Target: Response regulatory domain-containing protein, from Anaerolineales (possibly one domain of a longer protein)

Target sequence: MEKPQALIIDDDEMLATFFASAFEDADYEVCTVHDGQKALSYLNDHVPNVVVLDLQLPHVSGEQLLSYIREDVRFKDTWVFVASIEGTRVSYLHEQADIVLTKPVAYQQVVQLAERVHPKVQSA

Starting nanobody, numbered sequentially along the chain: QVQLVESGGGLVRTGGSLRLSCAASGSIYGSYFMKWYRQAPGLQREWIATIVDGFPPQYASSVEGRFTGSRENEETVYLYLNNLEPEDTAVYYCEVKDSGTYERYWGQGTQVTVSS

Backbone model:
Amino acid sequence: MEKPQALIIDDDEMLATFFASAFEDADYEVCTVHDGQKALSYLNDHVPNVVVLDLQLPHVSGEQLLSYIREDVRFKDTWVFVASIEGTRVSYLHEQADIVLTKPVAYQQVVQLAERVHPKVQSA
Amino acid sequence: QVQLVESGGGLVRTGGSLRLSCAASGSIYGSYFMKWYRQAPGLQREWIATIVDGFPPQYASSVEGRFTGSRENEETVYLYLNNLEPEDTAVYYCEVKDSGTYERYWGQGTQVTVSS
């Protein structure tokens, strides 16, 4: 049984480590990228179970990445968490993301969230 | 298979209130994300609320302050609609994403009609 895959897209290395550690605690295999172009390259070749996406990224914007993910049927089942300072009321983010996390986010809230969407396989 | 059933819609006058519910029938493993949408005739479906246990409810700016979401249990979510206006006339839908199967489920909707 392979661990579910989480992709963390955040140019702030401290925040990326924060999210990565939380998903590792929830038993995910984690990949971290720090800019939107590298995120696109990763997504061309991989379909993660969960993406954590910071909207403020160099090169390719977080909004462009969100649209890319939601418009491609490969990712129809991918969970998308958007991290934002003031994005909680922006309708289009909530239509495309599964949840919008308002910074600052508590560590245990991220772990709990990762655990809730963990694709635990139960044998019959 | 999971089925979502919205209820509580109806005809009300401007300024009135309704309580909508979204209930899942069947087993939903890991389905803690419920969202409310609405669709008025001739318009695109619009997100209006996200209800996730352990997190504060989130609302679209068009309804914030008038609509309140709450979670009753793992299978039932309510949406309280207050100070309704004719522009709130729409079919209201709930959506669940199942983390075990990754499938998205929609209910068939409940009609809300607000008269002048």

The structures and the effect of every sequence change below are inferred from a structure prediction model's view of the interface; nothing here is measured.

## Trial 1: F33I + V52S + F55R

Problem: The starting nanobody is the current lead. What happens when Phe33 in CDR1 becomes Ile, while in CDR2 Val52 becomes Ser and Phe55 becomes Arg?

Solution: The trio is predicted to weaken binding, so the starting design stays in the lead. Phe33 lies against the target's Trp79, Ile99, Leu113 and Val117; Val52 touches Ile99; Phe55 covers Ile99, Gln109 and Leu113. None of the three new side chains is placed with confidence. Putting a polar and a charged residue on a largely greasy patch probably costs contact, though the trial cannot separate the three.

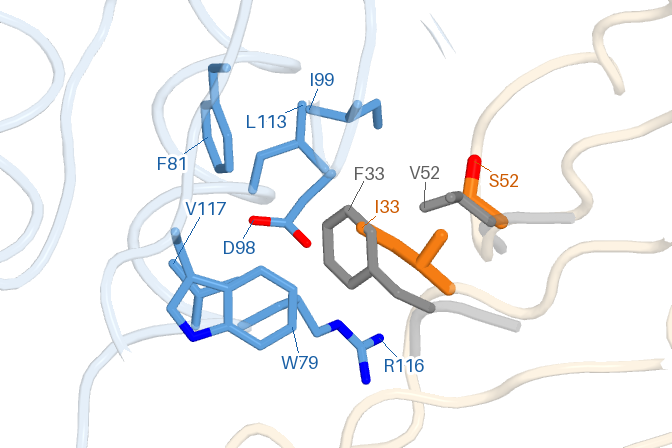
Binder replacements F33I and V52S, with old side chains in gray, new ones in orange and target residues, including Trp79, Ile99 and Leu113, in blue. Throughout, dashed lines are the polar contacts of just the one model drawn; only those that persist from model to model count as bonds in the text.

## Trial 2: Q58Y + S99I

Problem: Gln58 sits in CDR2 and Ser99 in CDR3. Can they become Tyr and Ile?

Solution: This pair is disfavored by the calculation, and the current lead is unchanged. Tyr58 keeps what Gln58 has, a touch on the target's His94 and a side-chain hydrogen bond to the backbone of Val100, and adds Thr88. Ser99 loses more: its side chain bonds to the backbone of target Arg116, and Ile, with no polar group to offer, cannot. Binder Lys35 also drops a bond to the backbone of target Asp98. The Ser99 change looks the likelier culprit, but the two are not tested apart.

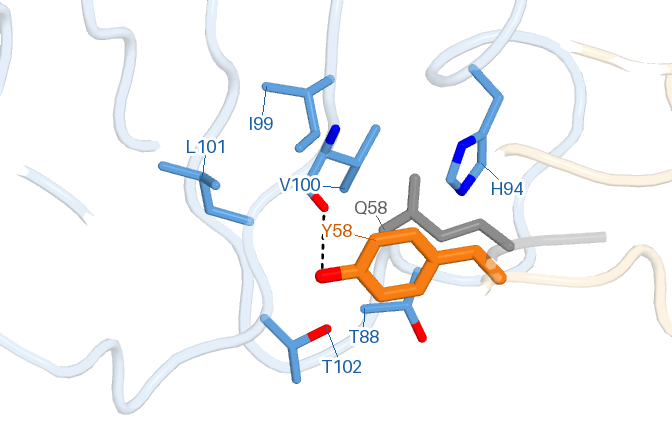
Binder replacement Q58Y beside target residues His94, Val100 and Thr88.

## Trial 3: T50Y

Problem: Thr50 lies at the edge of CDR2. Is there room for a Tyr?

Solution: A large predicted loss follows, and the current lead stands. Thr50 only grazes the target's His94, so little contact is given up. The new Tyr has no reliable position in the model, which suggests that its bulk does not fit.

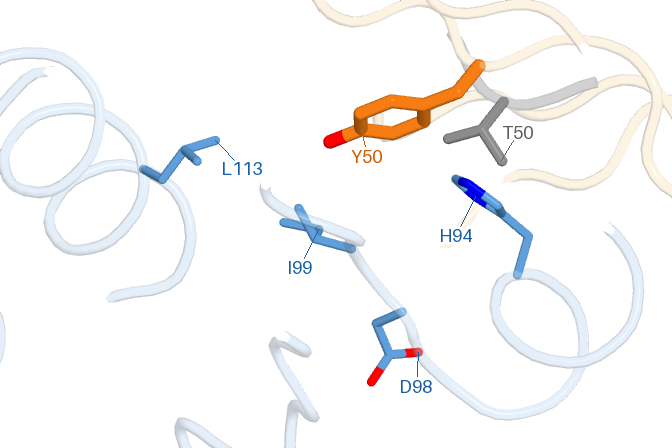
Binder replacement T50Y, shown with target residues His94, Asp98, Ile99 and Leu113.

## Trial 4: G54Q + D98F + R104E

Problem: One replacement falls in CDR2 (Gly54 to Gln) and two in CDR3 (Asp98 to Phe, Arg104 to Glu). Does the set help?

Solution: Predicted affinity hardly moves, so the set is not carried forward. Gln54 and Phe98 make only marginal contact, as Gly54 and binder Asp98 do. Arg104 has a salt bridge to target Asp98 but sits near the like-charged Arg70; Glu104 holds nothing steadily. Meanwhile binder Tyr102 picks up hydrogen bonds to target Arg70 and Asp98 and a contact with Lys76, while Ser99 leaves Trp79. Tyr102's gains may offset the lost salt bridge.

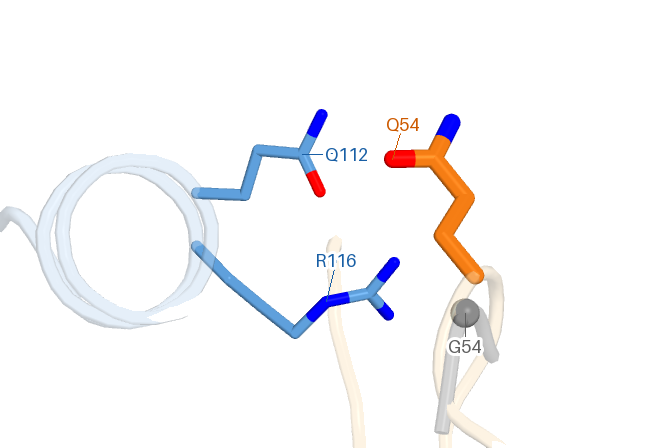
Binder replacement G54Q near target residues Gln112 and Arg116.

## Trial 5: R104Y

Problem: What if Arg104, in CDR3, becomes Tyr, with nothing else altered?

Solution: The calculation sees essentially no difference, and the current lead is kept. Arg104's salt bridge to target Asp98 gives way to a hydrogen bond from Tyr104 to the same residue, and the like charge near target Arg70 disappears. Lys35 loses its bond to the backbone of Asp98. Losing a salt bridge and losing a repulsion plausibly cancel.

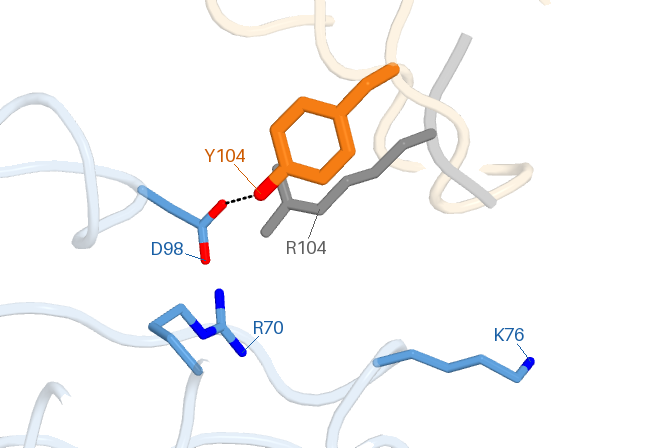
Binder replacement R104Y among target residues Arg70, Lys76 and Asp98.

## Trial 6: V52L + Y102D

Problem: Val52 of CDR2 becomes Leu, and Tyr102 of CDR3 becomes Asp. Is either loop improved?

Solution: Again the predicted change is negligible, and neither replacement is adopted. Leu52 shifts from the target's Ile99 to Arg116. Asp102 still touches target Asp77, as Tyr102 does, and adds Trp79 with a hydrogen bond. Those additions may be offset by placing one acid beside another.

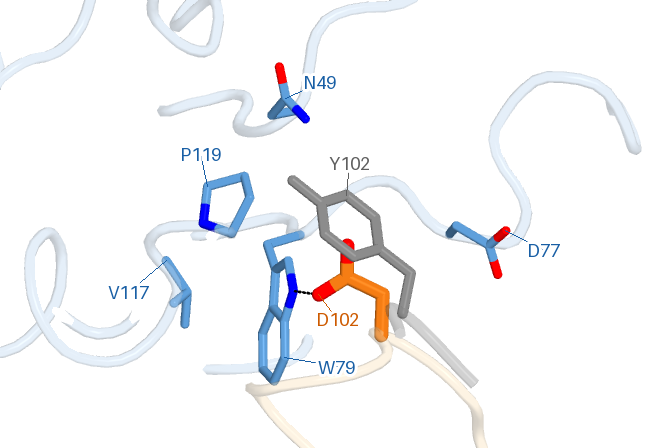
Binder replacement Y102D, with target residues Asp77 and Trp79 among its neighbors.

## Trial 7: G100R + Y102R

Problem: Two CDR3 positions, Gly100 and Tyr102, both become Arg. How does the target respond to the added positive charge?

Solution: The pair is predicted to strengthen binding and becomes the current lead. Arg100 has no steady contact, and neither does Gly100. Arg102 keeps Tyr102's contact with target Asp77, adds Trp79, and gains a side-chain hydrogen bond to Asp77's backbone. This comes despite the loss of Lys35's bond to the backbone of target Asp98 and Arg104's salt bridge to that residue. A positive side chain probably suits the acidic Asp77, although Arg100's share is unknown.

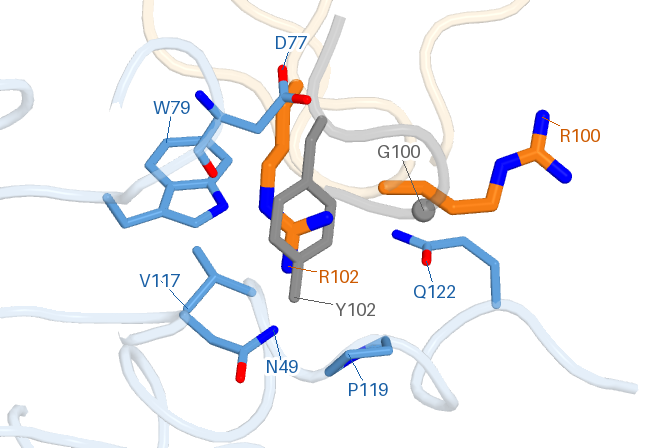
Binder replacements Y102R and G100R, with target residues Asp77, Trp79 and Gln122 nearby.

## Trial 8: G54A

Problem: Gly54 sits in the CDR2 loop. Does it tolerate the smallest possible side chain, Ala?

Solution: Ala is expected to reduce affinity, and the current lead keeps its Gly. The backbone of Gly54 hydrogen-bonds to the target's Gln109; Ala54 merely brushes Gln112 and Arg116. Glu64 also loses its salt bridge to target Arg89, while Lys35 regains a bond to the backbone of Asp98. Even one methyl group may be enough to disturb so close a fit.

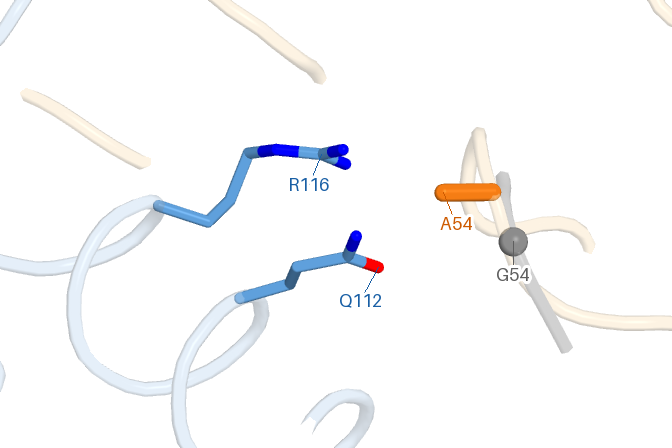
Binder replacement G54A beside target residues Gln112 and Arg116.

## Trial 9: K35Y

Problem: Lys35 is in CDR1. What does a Tyr do in its place?

Solution: A predicted gain results, and Tyr35 joins the current lead. Lys35's side chain bonds to the backbone of target His94 and Ala97; Tyr35 bonds instead to the backbone of Asp98 and rests against that residue. Arg102 gains bonds to the backbone of Lys76 and Thr78, though it also nears Arg70. On the other side, Ser61 and Glu64 lose their contacts with target Arg89. Tyr's ring may supply contact surface while its hydroxyl still allows a hydrogen bond.

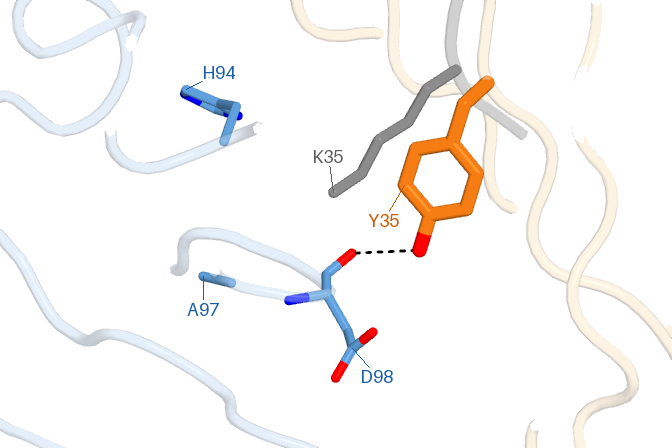
Binder replacement K35Y facing target residues His94, Ala97 and Asp98.

## Trial 10: D98V + R100E + R102F

Problem: Three CDR3 residues change together: Asp98 to Val, Arg100 to Glu and Arg102 to Phe. Can the loop do without these charges?

Solution: Binding is predicted to weaken greatly, and the current lead holds. Val98 grazes target Trp79 just as binder Asp98 does, and Glu100 loses Arg100's contact with Lys120. Phe102 still covers target Asp77 and Trp79 but gives up Arg102's salt bridge to Asp98 and its bonds to the backbone of Lys76 and Thr78. An uncharged ring cannot replace that salt bridge, a likely part of the loss.

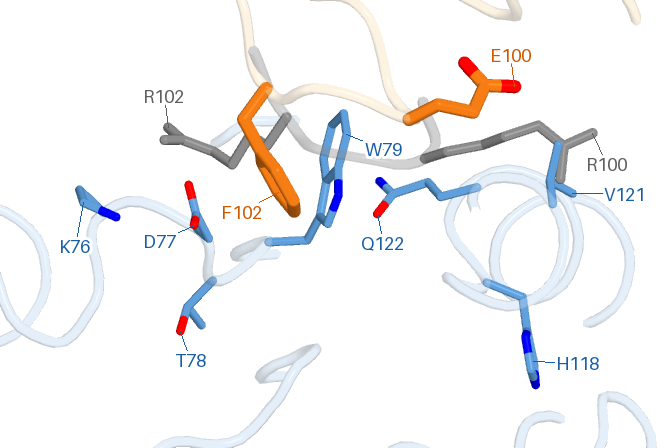
Binder replacements R102F and R100E, with target residues Asp77, Trp79 and Lys76 among those drawn.

## Trial 11: F33M + F55Y + S99R

Problem: One residue in each CDR loop changes: Phe33 to Met, Phe55 to Tyr and Ser99 to Arg. Do the new side chains find good partners?

Solution: They find partners, yet the trio is strongly disfavored by the calculation and is dropped. Tyr55 keeps Phe55's contacts and adds target Leu101 and a bond to the backbone of Thr102. Arg99 retains Ser99's bond to the backbone of Arg116 and reaches Trp79 and Val121. Met33, however, leaves Leu113, Arg116 and Val117 for Phe81, Asp98 and Ile99, keeping only Trp79. Trading away the aromatic ring may explain some of the loss; the trial cannot say how much.

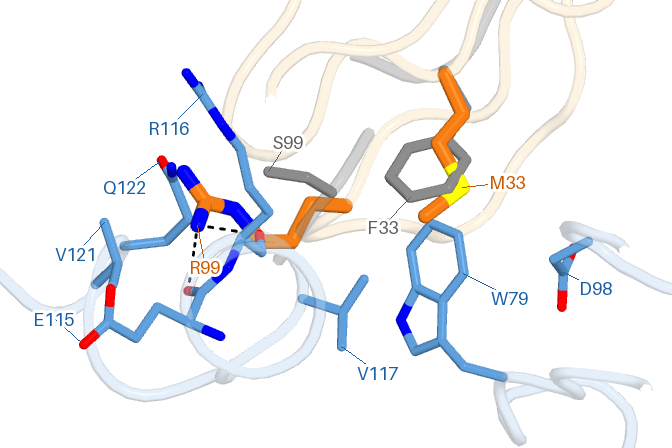
Binder replacements F33M and S99R, with target residues Trp79, Arg116 and Val121 among those shown.

## Trial 12: F33L + Y59H + R102K

Problem: Phe33 (CDR1) becomes Leu, Tyr59 (CDR2) becomes His and Arg102 (CDR3) becomes Lys. Are these milder swaps acceptable?

Solution: The calculation predicts a loss, so the current lead remains. Leu33 keeps target Trp79 and Arg116 and gains Ile99, but leaves Leu113 and Val117. His59 just reaches Thr88, where Tyr59 has no steady contact. Lys102 preserves the salt bridge to target Asp98 but not the bond to Lys76's backbone. Trp47 also drops Ser91 and Glu95. Leu's smaller, non-aromatic side chain may fill the site less well.

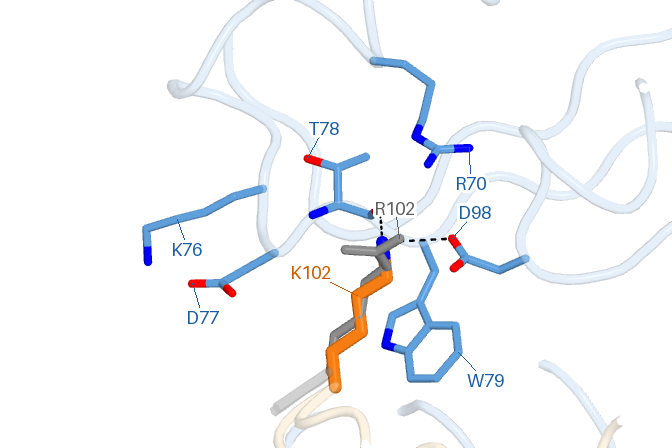
Binder replacement R102K, surrounded by target residues including Asp77, Trp79 and Asp98.

## Trial 13: F33Y

Problem: Phe33 of CDR1 becomes Tyr, alone. What does a single added hydroxyl do?

Solution: It brings a large predicted loss, and Phe33 stays. Phe33 contacts the target's Trp79, Leu113, Arg116 and Val117, whereas Tyr33 cannot be placed with confidence. The ring is still there, so the polar hydroxyl is probably what this mostly greasy pocket rejects.

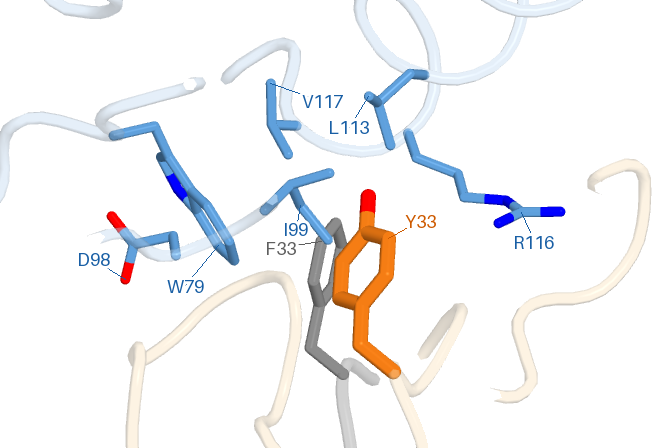
Binder replacement F33Y, with target residues Trp79, Leu113 and Val117 among those drawn.

## Trial 14: K97R + R100K + R102N

Problem: In CDR3, Lys97 becomes Arg, Arg100 becomes Lys and Arg102 becomes Asn. Does the reshuffled charge serve as well?

Solution: Affinity is expected to fall, and the trio is set aside. Arg97 keeps Lys97's salt bridge to target Asp98 and its contact with Trp79, and adds a bond to the backbone of Asp77. Lys100 loses Lys120. Asn102 touches Asp77 and bonds to Trp79, but being neutral it cannot form Arg102's salt bridge to Asp98. Arg104 takes up a salt bridge there instead, evidently without making good the whole loss.

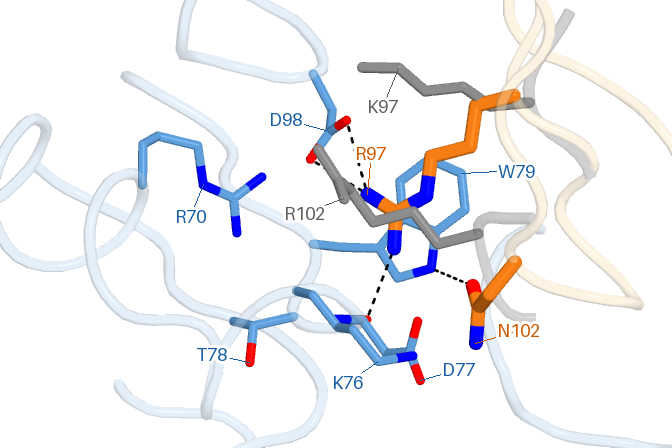
Binder replacements R102N and K97R near target residues Asp77, Trp79 and Asp98.

## Trial 15: D53E + R102W

Problem: Asp53 in CDR2 lengthens to Glu, and Arg102 in CDR3 becomes Trp. Is a large ring a fair exchange for a charge?

Solution: The pair is predicted to weaken binding severely, leaving the current lead in place. Glu53 keeps the same backbone hydrogen bond to target Arg116. Trp102 covers Asp77, Trp79 and Gln122 but has neither the salt bridge to Asp98 nor the bonds to the backbone of Lys76 and Thr78. The lost charge is the likelier cause, since contact at position 53 is unchanged.

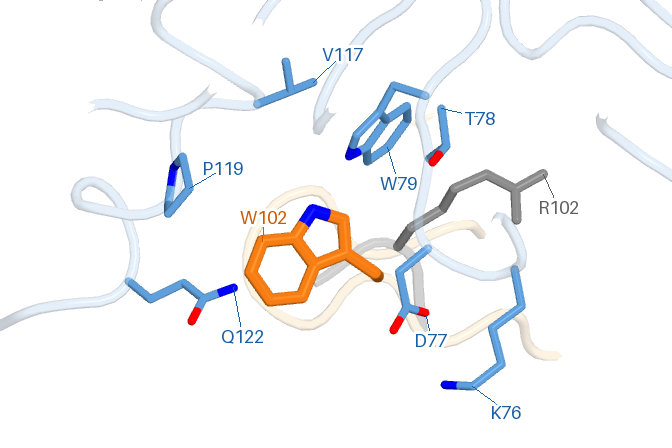
Binder replacement R102W, with target residues Asp77, Trp79 and Gln122 among its surroundings.

## Trial 16: G54S + Q58K + S99T

Problem: Gly54 and Gln58 in CDR2 become Ser and Lys, and Ser99 in CDR3 becomes Thr. Do such modest changes matter?

Solution: Together they carry a large predicted loss, and none is kept. Ser54 grazes target Gln112 instead of Gln109. Lys58 keeps the bond to Val100's backbone and gains one to Thr102, but leaves His94. Thr99 retains Ser99's bond to the backbone of Arg116. Trp47 loses Ser91 and Glu95. These contacts do not account for the size of the drop.

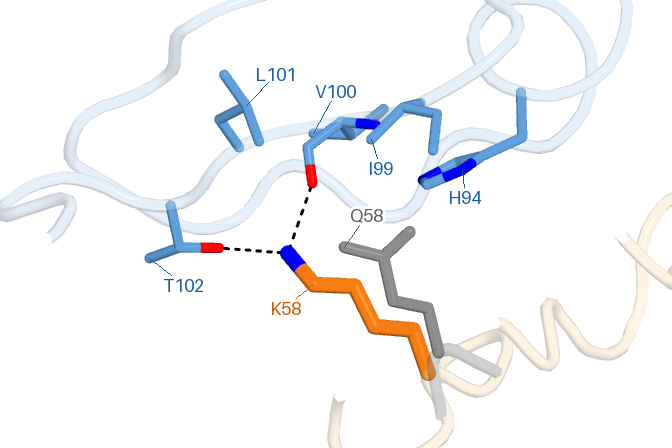
Binder replacement Q58K among target residues His94, Val100 and Thr102.

## Trial 17: D53E + P56A + K97R

Problem: Asp53 to Glu and Pro56 to Ala alter CDR2, while Lys97 to Arg alters CDR3. What do they do together?

Solution: The combination is favored by the calculation and becomes the current lead. Glu53 holds the same backbone bond to target Arg116, and neither Pro56 nor Ala56 has a steady contact. Arg97 keeps the salt bridge to target Asp98 but gives up Trp79. Trp47 leaves Glu95, and Arg102 loses its bond to Thr78's backbone. The contacts do not explain the gain, and no single replacement can claim it.

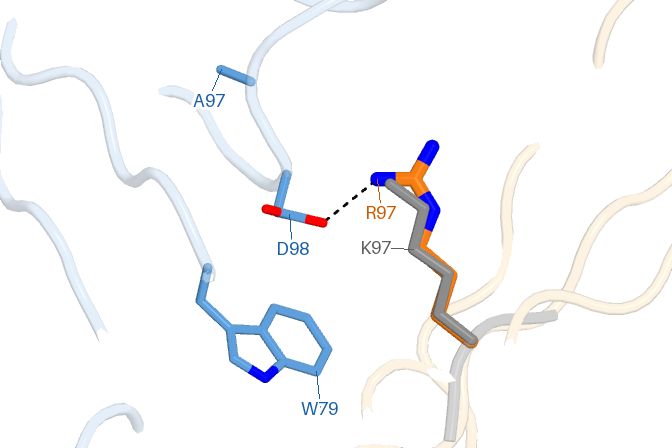
Binder replacement K97R near target residues Trp79, Ala97 and Asp98.

## Trial 18: S31E + Y35H + V52L

Problem: In CDR1, Ser31 becomes Glu and Tyr35 becomes His; in CDR2, Val52 becomes Leu. Does a new acid near target Arg116 pay off?

Solution: A large predicted loss says no, at least in this company, and the current lead is retained. Glu31 does form a salt bridge to Arg116, which Ser31 only grazes. But His35 barely meets target Asp98, losing Tyr35's bond to its backbone, and Leu52 moves from Ile99 to Arg116. Phe55 also leaves Ile99, though Phe33 gains it. The weakened hold at position 35 may outweigh the new salt bridge.

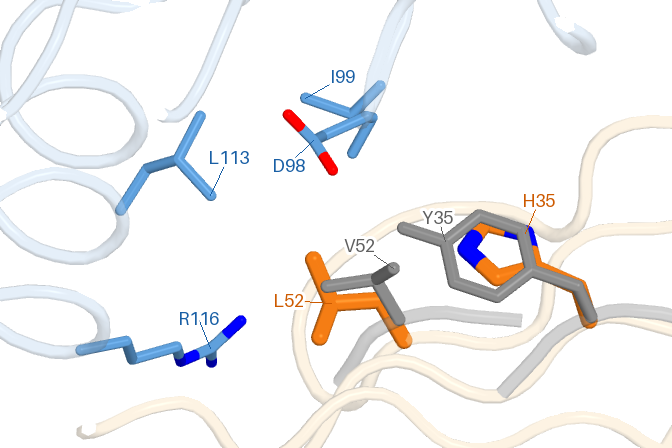
Binder replacements V52L and Y35H, with target residues Asp98, Ile99, Leu113 and Arg116.

## What this target wants from a binder

The overall best is the lead from Trial 17, carrying K35Y, D53E, P56A, K97R, G100R and Y102R, with a large predicted gain over the start: QVQLVESGGGLVRTGGSLRLSCAASGSIYGSYFMYWYRQAPGLQREWIATIVEGFAPQYASSVEGRFTGSRENEETVYLYLNNLEPEDTAVYYCEVRDSRTRERYWGQGTQVTVSS

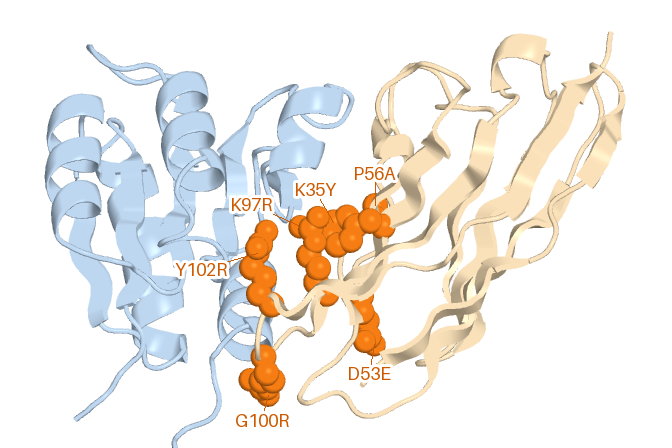
The whole final complex, with the target in pale blue, the binder in pale orange and the side chains that differ from the start as orange spheres.

The predictions favor an aromatic, non-polar anchor at position 33, set against target Trp79, Leu113 and Val117. Tyr fails there on its own, and Ile, Met and Leu all appear in losing sets. Phe55 covers the neighboring greasy patch around Ile99 and Leu113; Arg and Tyr there lose only in company, so the case is weaker.

Position 35 favors Tyr, which beats Lys alone and reaches target Asp98. At 102, Arg suits the acidic Asp77 and Asp98. Phe, Trp, Asn and even Lys come with losses, though never tested singly. A positive residue at 97 also pairs with Asp98, and Lys or Arg can do this. Position 104 looks tolerant: Tyr alone changes little in the starting design.

Small or polar residues matter too. Thr50 should not become Tyr, and Gly54 is best left bare, since Ala alone costs affinity in the model. Gln58 and Ser99 both use their side chains to bond to the target's backbone, and every set that alters them loses, with the blame unassigned.

What to avoid, then, is polarity in the greasy pocket, bulk where the fit is tight, and loss of positive charge opposite Asp77 and Asp98. A new contact alone is no guarantee: several sets gain contacts and are still predicted to bind less well.